# Nanobody changes against an iron dependent repressor N-terminal domain, round by round

The target is the iron dependent repressor N-terminal DNA binding domain protein from Eubacteriales.

Target sequence, possibly one domain of the full protein: MLTYAQKKYLFAIYRLGQTGGVISSSDVSRLVGVSKASTVKMTQRLSDEGYILKEPYGKISLTDAGIKASSALFSSCLILCDFLKNRVGIDEKEADEDAVRIVAQVSENTVDKLVRFALGDAVNA

Starting nanobody, numbered sequentially along the chain rather than by an antibody scheme: QVQLQESGGGLVQAGGSLRLSCAASGRTFSTIFYGWFRQAPGKEREFVATVIVALDTPVYADFVKGRFTLSRDNAKNMVYLQMNSLKPEDTAVYYCGALLSIRNAKTPENYDYWGQGTQVTVSS

Computed backbone of the complex, before any changes:
Amino acid sequence: MLTYAQKKYLFAIYRLGQTGGVISSSDVSRLVGVSKASTVKMTQRLSDEGYILKEPYGKISLTDAGIKASSALFSSCLILCDFLKNRVGIDEKEADEDAVRIVAQVSENTVDKLVRFALGDAVNA
Amino acid sequence: QVQLQESGGGLVQAGGSLRLSCAASGRTFSTIFYGWFRQAPGKEREFVATVIVALDTPVYADFVKGRFTLSRDNAKNMVYLQMNSLKPEDTAVYYCGALLSIRNAKTPENYDYWGQGTQVTVSS
Repeated sequence: MLTYAQKKYLFAIYRLGQTGGVISSSDVSRLVGVSKASTVKMTQRLSDEGYILKEPYGKISLTDAGIKASSALFSSCLILCDFLKNRVGIDEKEADEDAVRIVAQVSENTVDKLVRFALGDAVNA
Repeated sequence: QVQLQESGGGLVQAGGSLRLSCAASGRTFSTIFYGWFRQAPGKEREFVATVIVALDTPVYADFVKGRFTLSRDNAKNMVYLQMNSLKPEDTAVYYCGALLSIRNAKTPENYDYWGQGTQVTVSS
């Protein structure tokens, strides 16, 4: 089971991996907004729980379990970001940041209901 | 850009089964829906099934009536359509689509990217 802190890290790692290139703990630390020491501790915990692999020279990669968990979180973030921008009227940068905060810090049940609300009748009409 | 490649089509007798695969590549992380559609000669592209990526929840057309199952392997960027109890009227080219915005996912005109299609032929 993922904690809210773990979700923030997985989201950051997933996002970095989708743009290509090597995922470093330094990039994760910068994207999450925490110290390098905190990043090392949390990435070790995520590795121990089977969501990531820690590789030589500080490289990080997602396992299959990590990809599954991260992609669901990221997809929820896309939907909420679109909703905040297009229906609530929030600027794009702020909407992106707030969508991440909601998905990572709000309870899973509340995020699920918000996502279903934001989707509206996209699959019911 | 999302690229989609369908496979798994073929000729099958009525009552048979086929599993279609859709391999997604490119910038797949922006996809909100993956959909399966079909098109018979002389007809418009028809909704079969879609999945809301964030909820991993499939939605099916009424004619499916439990015969088809949409599933995903997100680690491999694969979308599947398991088709059972096939009927001659299921004969069509089946297309995989990706929709990157919140629009009606049962409407083929709303989808942003399509595969080339795979032919399914069900004989009597």

Every structure and every binding outcome below was computed, not measured in a lab.

## 1. V53T/A54P/I102T

This round changed two neighbours in CDR2 and one residue in CDR3. In the starting design, the binder's V53 sat against S75 of the target and A54 against S75 and S76. I102 filled a greasier spot, touching I79, D82 and L119.

The triple change was predicted to impair binding severely, so the starting design remained the running best. The model could not settle on a reliable placement for the variant, which leaves no new contacts to read. One plausible factor is that two greasy side chains became smaller, polar threonines, but the three changes were never separated here.

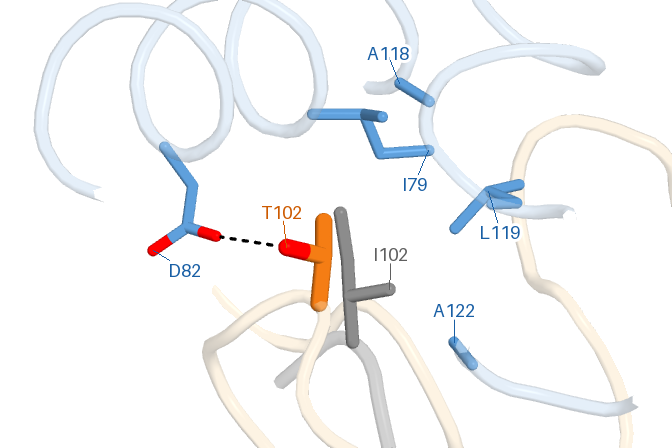
Close-up of I102T with target residues I79, D82, A118, L119 and A122; the old side chain is gray, the new one orange and the target blue. The close-ups each come from a single predicted structure, whose polar contacts are dashed; the discussion ignores those that don't recur across predictions.

## 2. L100Q/I102T/D112N

I102T came up again, this time with two other CDR3 changes. Neither L100 nor the binder's own D112 had a steady contact with the target, so I102, against I79, D82 and L119, was the only one of the three at the interface.

This variant ranked worse than the starting design, which stayed the running best. T102 kept its contact with I79 and D82 and gained hydrogen bonds to D82, from both its backbone and its side chain, but it no longer reached L119. Further away, the framework residues N74 and A75 lost their contacts with S71 and D64. The new hydrogen bonds apparently did not make up for the lost contacts.

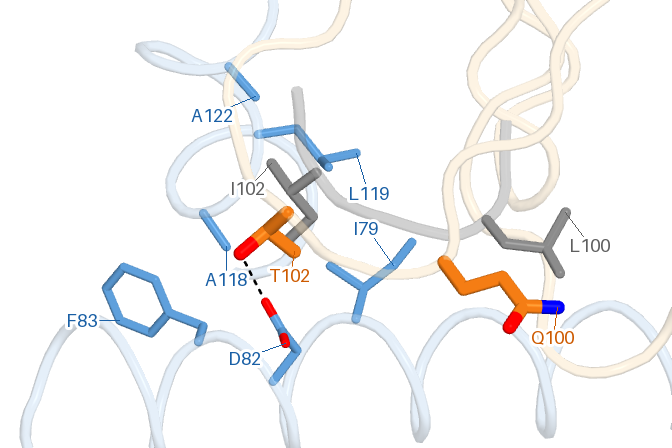
Close-up of I102T and L100Q with target residues I79, D82, F83, A118, L119 and A122.

## 3. F29S/L55Y/K106M

Here one residue changed in each CDR. F29 in CDR1 lay against Q18 and F74, L55 in CDR2 against V115 and R116, and the side chain of K106 in CDR3 hydrogen-bonded to the backbone of V123.

The combination was computed to be strongly unfavorable, and the running best did not change. Again the model gave no dependable pose, so the new contacts are unknown. F29S swaps a large aromatic ring for a small polar group, and K106M removes a side chain able to hydrogen-bond. Either could have contributed, as could the bulkier Y55.

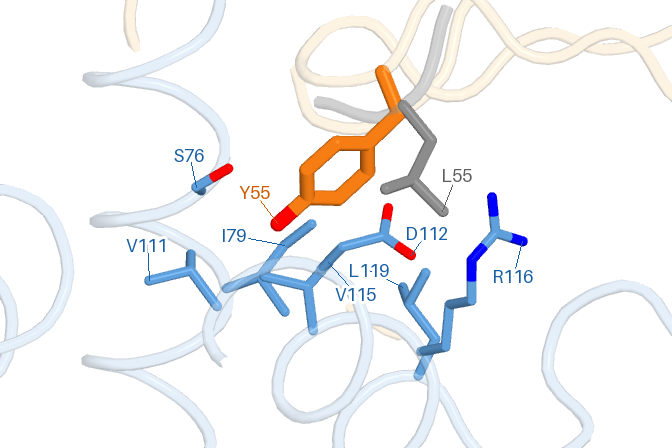
Close-up of L55Y, laid onto the earlier design's pose, with target residues S76, I79, V111, D112, V115, R116 and L119.

## 4. T57E/I102N/N104K

T57 in CDR2 only grazed R116, and N104 in CDR3 only grazed A122 and A125. I102 was still in its original place against I79, D82 and L119.

This set of changes was expected to enhance affinity, and the variant became the running best. E57 formed a salt bridge with R116, and K104 formed one with D121 while also resting on A125. N102 kept its contact with L119 and used its side chain to hydrogen-bond to the backbone of A118. N74 lost its hydrogen bond to S71. The likeliest reason for the gain is charge: an acid now faced a basic target residue, and a base faced an acidic one. How much N102 added cannot be told from this round.

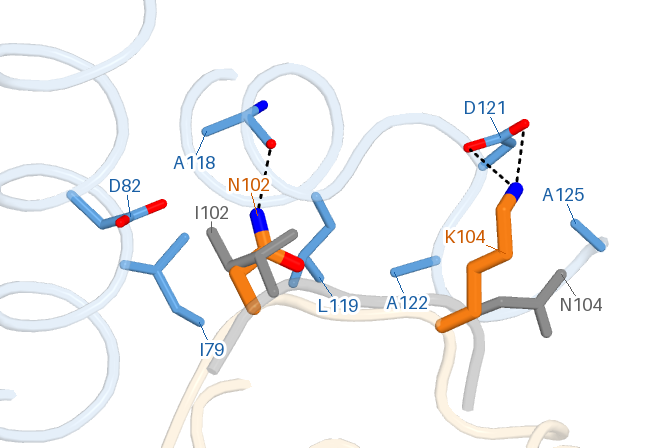
Close-up of I102N and N104K with target residues I79, D82, A118, L119, D121, A122 and A125.

## 5. F29Y/V53I

The next two changes were milder in character. F29 packed against Y14, Q18 and F74, and V53 against S75.

The pair ranked better and was carried forward as the running best. Y29 held the same three neighbours, and its backbone now hydrogen-bonded to Q18. I53 reached S71 as well as S75, which fits its slightly larger greasy side chain. Nearby, D56 came to rest on K68, and N74 gained a backbone hydrogen bond to D64 and a contact with I67, while A54 lost a backbone hydrogen bond to S75. The contacts do not show which of the two changes mattered more.

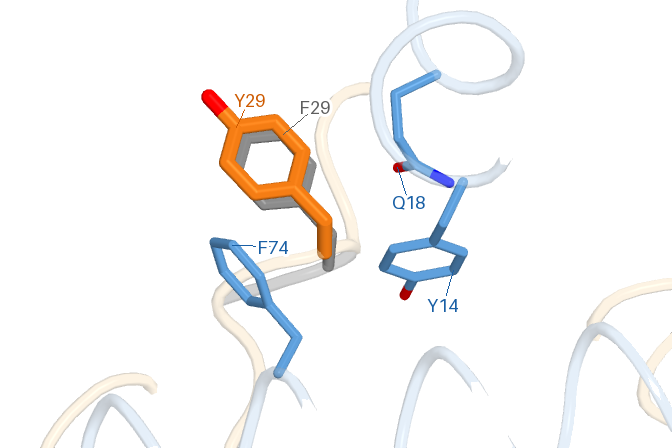
Close-up of F29Y with target residues Y14, Q18 and F74.

## 6. A54W/D56E/E57Q

All three changes fell in CDR2. A54 was tucked against S75 and S76, D56 made a salt bridge with K68, and E57 made one with R116.

Binding was predicted to be much poorer, and the round 5 design stayed the running best. No trustworthy pose emerged. Tryptophan is far larger than alanine and may not have fitted against the two serines, while E57Q removed the negative charge that faced R116. D56E kept its charge, so it is the less obvious suspect, though nothing here clears it.

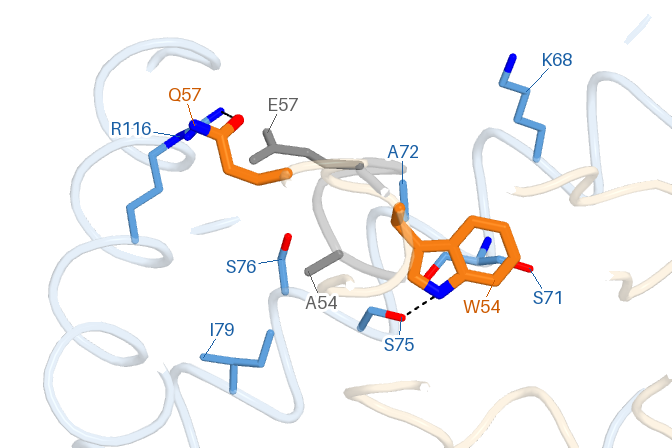
Close-up of A54W and E57Q with target residues K68, S71, A72, S75, S76, I79 and R116.

## 7. T28S/I32S

These two CDR1 positions did different jobs. T28 hydrogen-bonded to Q18, partly through its backbone, while I32 provided a greasy contact with I79.

The double change was expected to reduce affinity greatly, so it was not kept. S28 lost its steady contact with the target, and S32 merely brushed S75 and I79. N102 also shifted, giving up the backbone of A118 for a hydrogen bond to D82, and N74 lost its backbone hydrogen bond to D64. A small polar serine is a poor substitute for isoleucine beside I79, which may explain part of the drop.

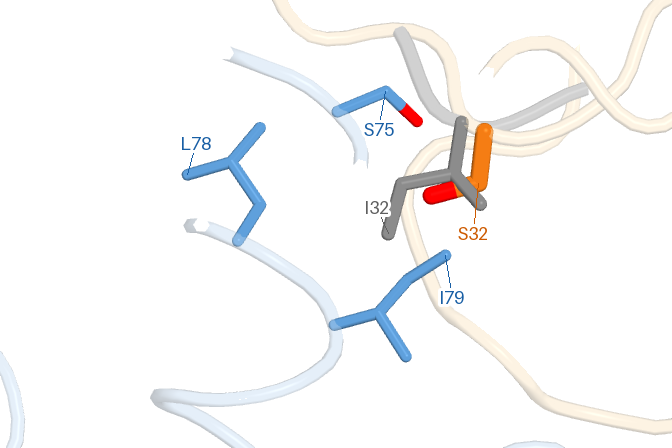
Close-up of I32S with target residues S75, L78 and I79.

## 8. Y29M/Y34F/L55I/D112N

Y29 packed on Y14, Q18 and F74, with its backbone bonded to Q18. L55 touched V115, R116 and the target's D112. The binder's Y34 and its own D112 had no steady target contact.

This combination was predicted to improve binding and became the running best. M29 kept all of the earlier contacts, including the backbone hydrogen bond, and added R15. I55 retained only R116, and F34 and N112 still touched nothing steadily. Methionine's long, flexible, greasy side chain seems to suit the pocket around F74. With four changes made together, though, the contacts cannot assign the gain to any one of them.

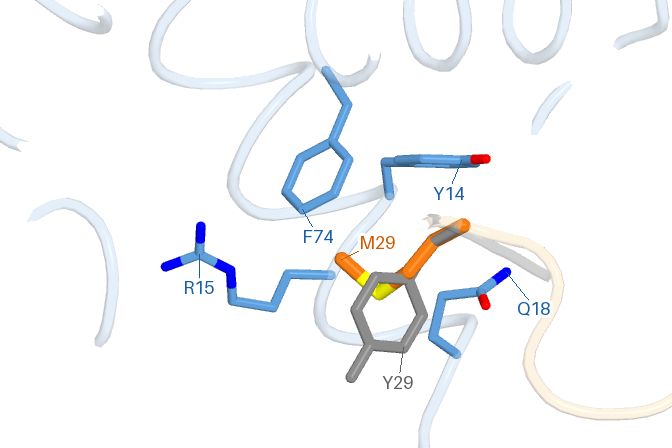
Close-up of Y29M with target residues Y14, R15, Q18 and F74.

## 9. R27Q/I52F/I55L

R27 in CDR1 barely met Q18. I52 in CDR2 sat between L119 and V123, and I55 lay on R116.

The variant ranked far worse, leaving the round 8 design as the running best. The model found no pose it could stand behind. Leucine at position 55 had already been part of a successful design, so I55L is unlikely to explain the whole drop. The larger phenylalanine at position 52 may have been too bulky, but that remains an inference.

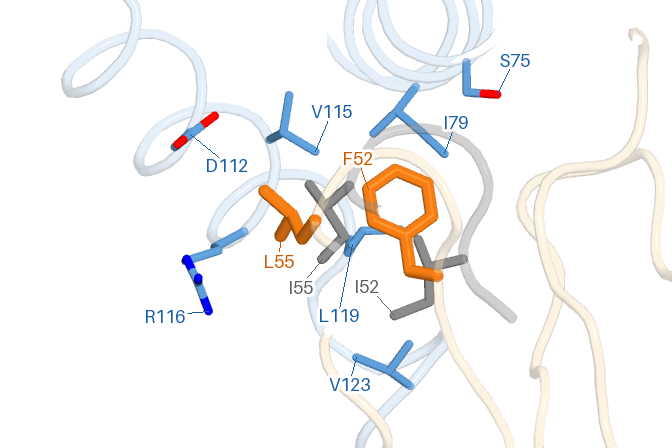
Close-up of I52F and I55L with target residues S75, I79, D112, V115, R116, L119 and V123.

## 10. G26N/F33Y/V59T

F33 and V59 both packed on V123, and F33 also covered L119. G26 had only a slight contact with Q18.

The trio was computed to be very unfavorable, and the running best held. Y33 lost L119, and T59 was left with weak contacts to V123 and N124. N26 changed little at its own position, but T28 and M29 lost their backbone hydrogen bonds to Q18, and I53 lost S71. New contacts from N102, K104 and T107 did not rescue the prediction. Adding polar groups where the target offers greasy L119 and V123 is a reasonable explanation.

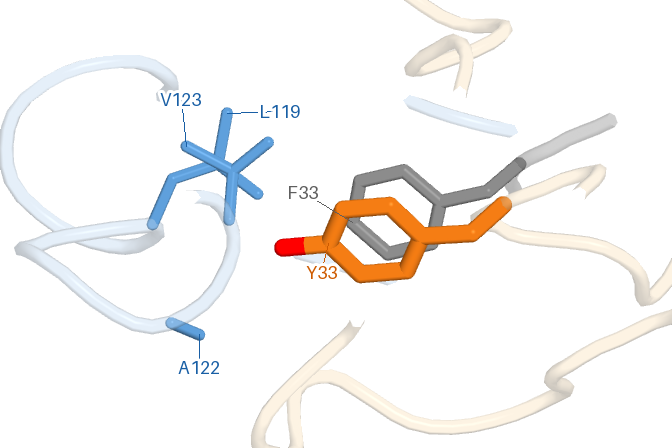
Close-up of F33Y with target residues L119, A122 and V123.

## 11. I52V/I53T/A54P/N102T

Three adjacent CDR2 residues changed along with one in CDR3. I52 packed on L119 and V123, I53 on S71 and S75, and A54 on S75 and S76. N102 touched L119 and hydrogen-bonded to the backbone of A118.

Affinity was expected to fall sharply, so this set was dropped. V52 lost V123, T53 only skimmed S75, and P54 exchanged S76 for I79. T102 turned to I79 and D82, with hydrogen bonds to D82, much as in round 2. D56 also came away from K68, and the Q18 backbone bonds from T28 and M29 disappeared. The shorter side chains at positions 52 and 53 probably covered less of the target.

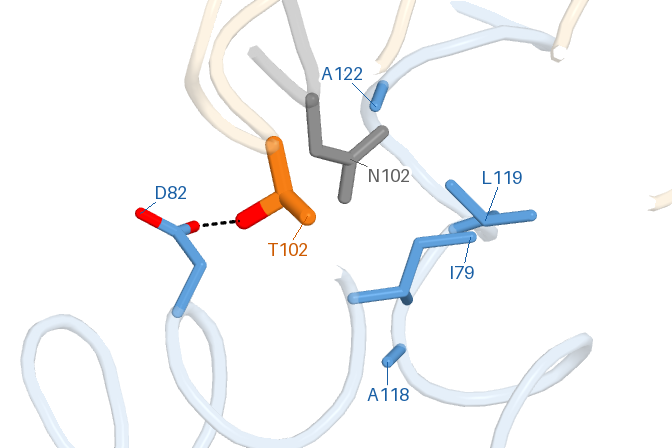
Close-up of N102T with target residues I79, D82, A118, L119 and A122.

## 12. N102I/K106T

This round restored the original isoleucine at position 102 and shortened K106. N102 was bonded to the backbone of A118 and rested on L119, while K106 was bonded to the backbone of V123.

The pair was predicted to impair binding badly, and the running best was unchanged. I102 went back to I79 and D82 without L119. T106 made only faint contacts with residues from A122 to A125. The Q18 backbone bonds from T28 and M29 were lost too. Threonine is much shorter than lysine, which may be why the hydrogen bond to V123 was not kept.

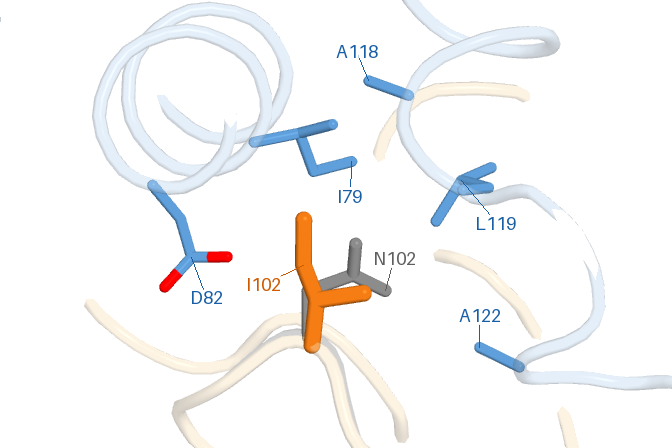
Close-up of N102I with target residues I79, D82, A118, L119 and A122.

## 13. S30N/I52N/D56G/K104N

S30 had light contact with F74 and L78. The other three positions carried more: I52 packed on L119 and V123, D56 was paired with K68, and K104 was paired with D121.

The variant ranked far worse than the running best, which stayed in place. There was no reliable pose to inspect. Two of the changes removed charges that had faced opposite charges on the target, and I52N put a polar group beside L119 and V123. Any of these could have hurt, and the round does not separate them.

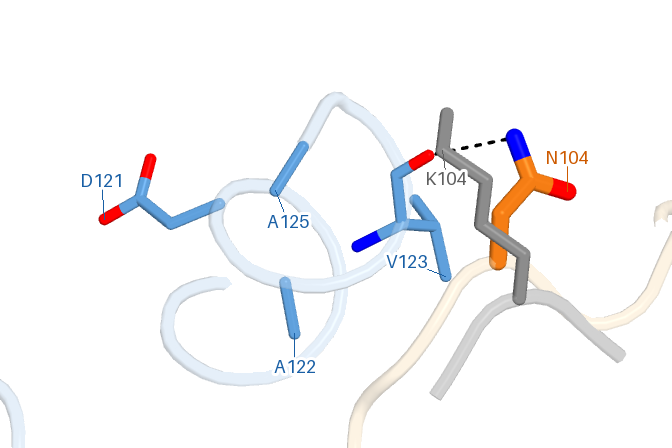
Close-up of K104N with target residues D121, A122, V123 and A125.

## 14. R27Q/I53V/I55N/V59I

R27 barely met Q18, I53 packed on S71 and S75, I55 on R116, and V59 on V123.

Together these changes were computed to be highly unfavorable, and none was retained. V53 lost S71 and N55 lost its steady contact with R116, while I59 still packed on V123. D56 drew away from K68, and the backbone bonds from T28 and M29 to Q18 were missing once more. The smaller V53 and the polar N55 may have loosened this side of CDR2.

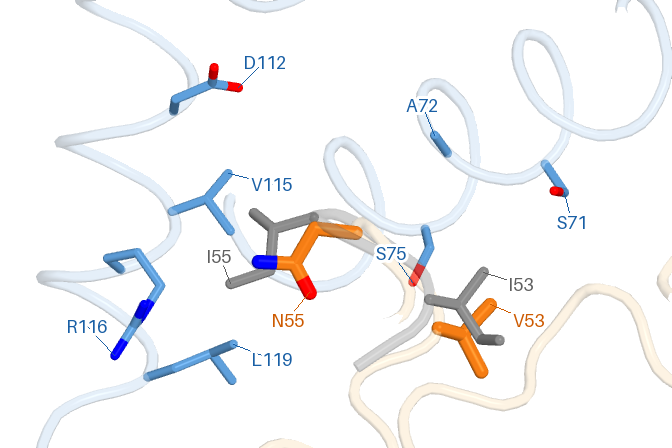
Close-up of I53V and I55N with target residues S71, A72, S75, D112, V115, R116 and L119.

## 15. T107S/E109R

Both changes were in CDR3, at positions where T107 and E109 had no steady contact with the target.

The pair ranked about level with the running best and did not replace it. S107 and R109 made no steady contacts either, so even the charge reversal at position 109 left the interface essentially as it was.

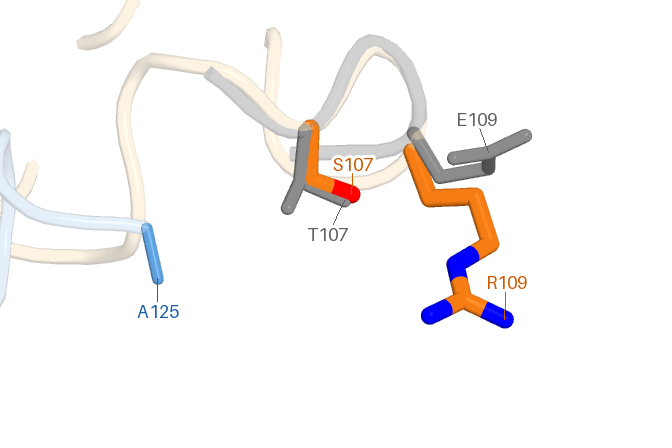
Close-up of T107S and E109R with target residue A125.

## 16. D56Y/E57D

These CDR2 neighbours each held a salt bridge, D56 with K68 and E57 with R116.

The double change was expected to reduce affinity by a large margin, so the round 8 design was kept. D57 preserved the salt bridge with R116, but Y56 had no steady contact with the target. I53 also lost S71, and N74 lost its backbone hydrogen bond to D64. Because the R116 pairing survived, losing the negative charge opposite K68 is the more likely problem.

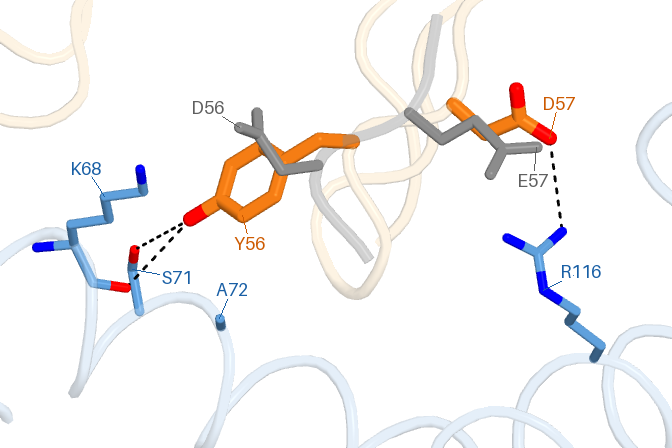
Close-up of D56Y and E57D with target residues K68, S71, A72 and R116.

## The best design and what this target wants

The overall best was the design from round 8, which ranked far better than the starting nanobody. Relative to the start, it carries F29M/Y34F/V53I/L55I/T57E/I102N/N104K/D112N.

Final nanobody: QVQLQESGGGLVQAGGSLRLSCAASGRTMSTIFFGWFRQAPGKEREFVATVIIAIDEPVYADFVKGRFTLSRDNAKNMVYLQMNSLKPEDTAVYYCGALLSNRKAKTPENYNYWGQGTQVTVSS

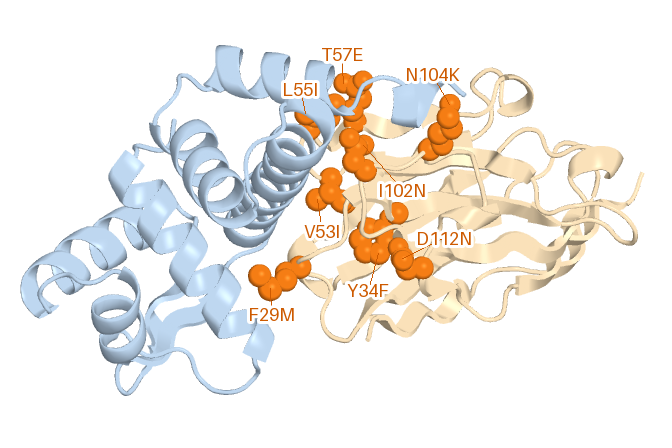
The whole final complex, with the target pale blue, the binder pale orange and the side chains that differ from the start shown as orange spheres.

The predictions favor a greasy core framed by matched charges. In CDR1, position 29 wants a large side chain against Y14, Q18 and F74: F, Y and M all appeared in designs that held up, whereas S appeared in one that failed. I32 and F33 are best left greasy, facing I79 and the L119/V123 patch.

In CDR2, I52 is worth keeping, since V, F and N all appeared in losing sets. Position 53 favors I, position 54 favors small A over P or W, and position 55 accepts L or I. V59 also looks worth keeping, though T and I were tried there only alongside other changes.

The charges should answer the target's own: D56 for K68, E57 for R116 and K104 for D121. In CDR3, N102 reaches the backbone of A118, and K106 reaches that of V123. T at position 102 never appeared in an improved design, even when it bonded to D82.

What to avoid, then, is small polar side chains in the greasy contacts, oversized ones at position 54, and loss of the paired charges. Most of these changes were tested in groups, so the advice for any single position is a lean rather than a proof. Positions 107 and 109 appear tolerant. One loose end is the binder's D73, which sits near the target's D64 with the same charge and was never changed.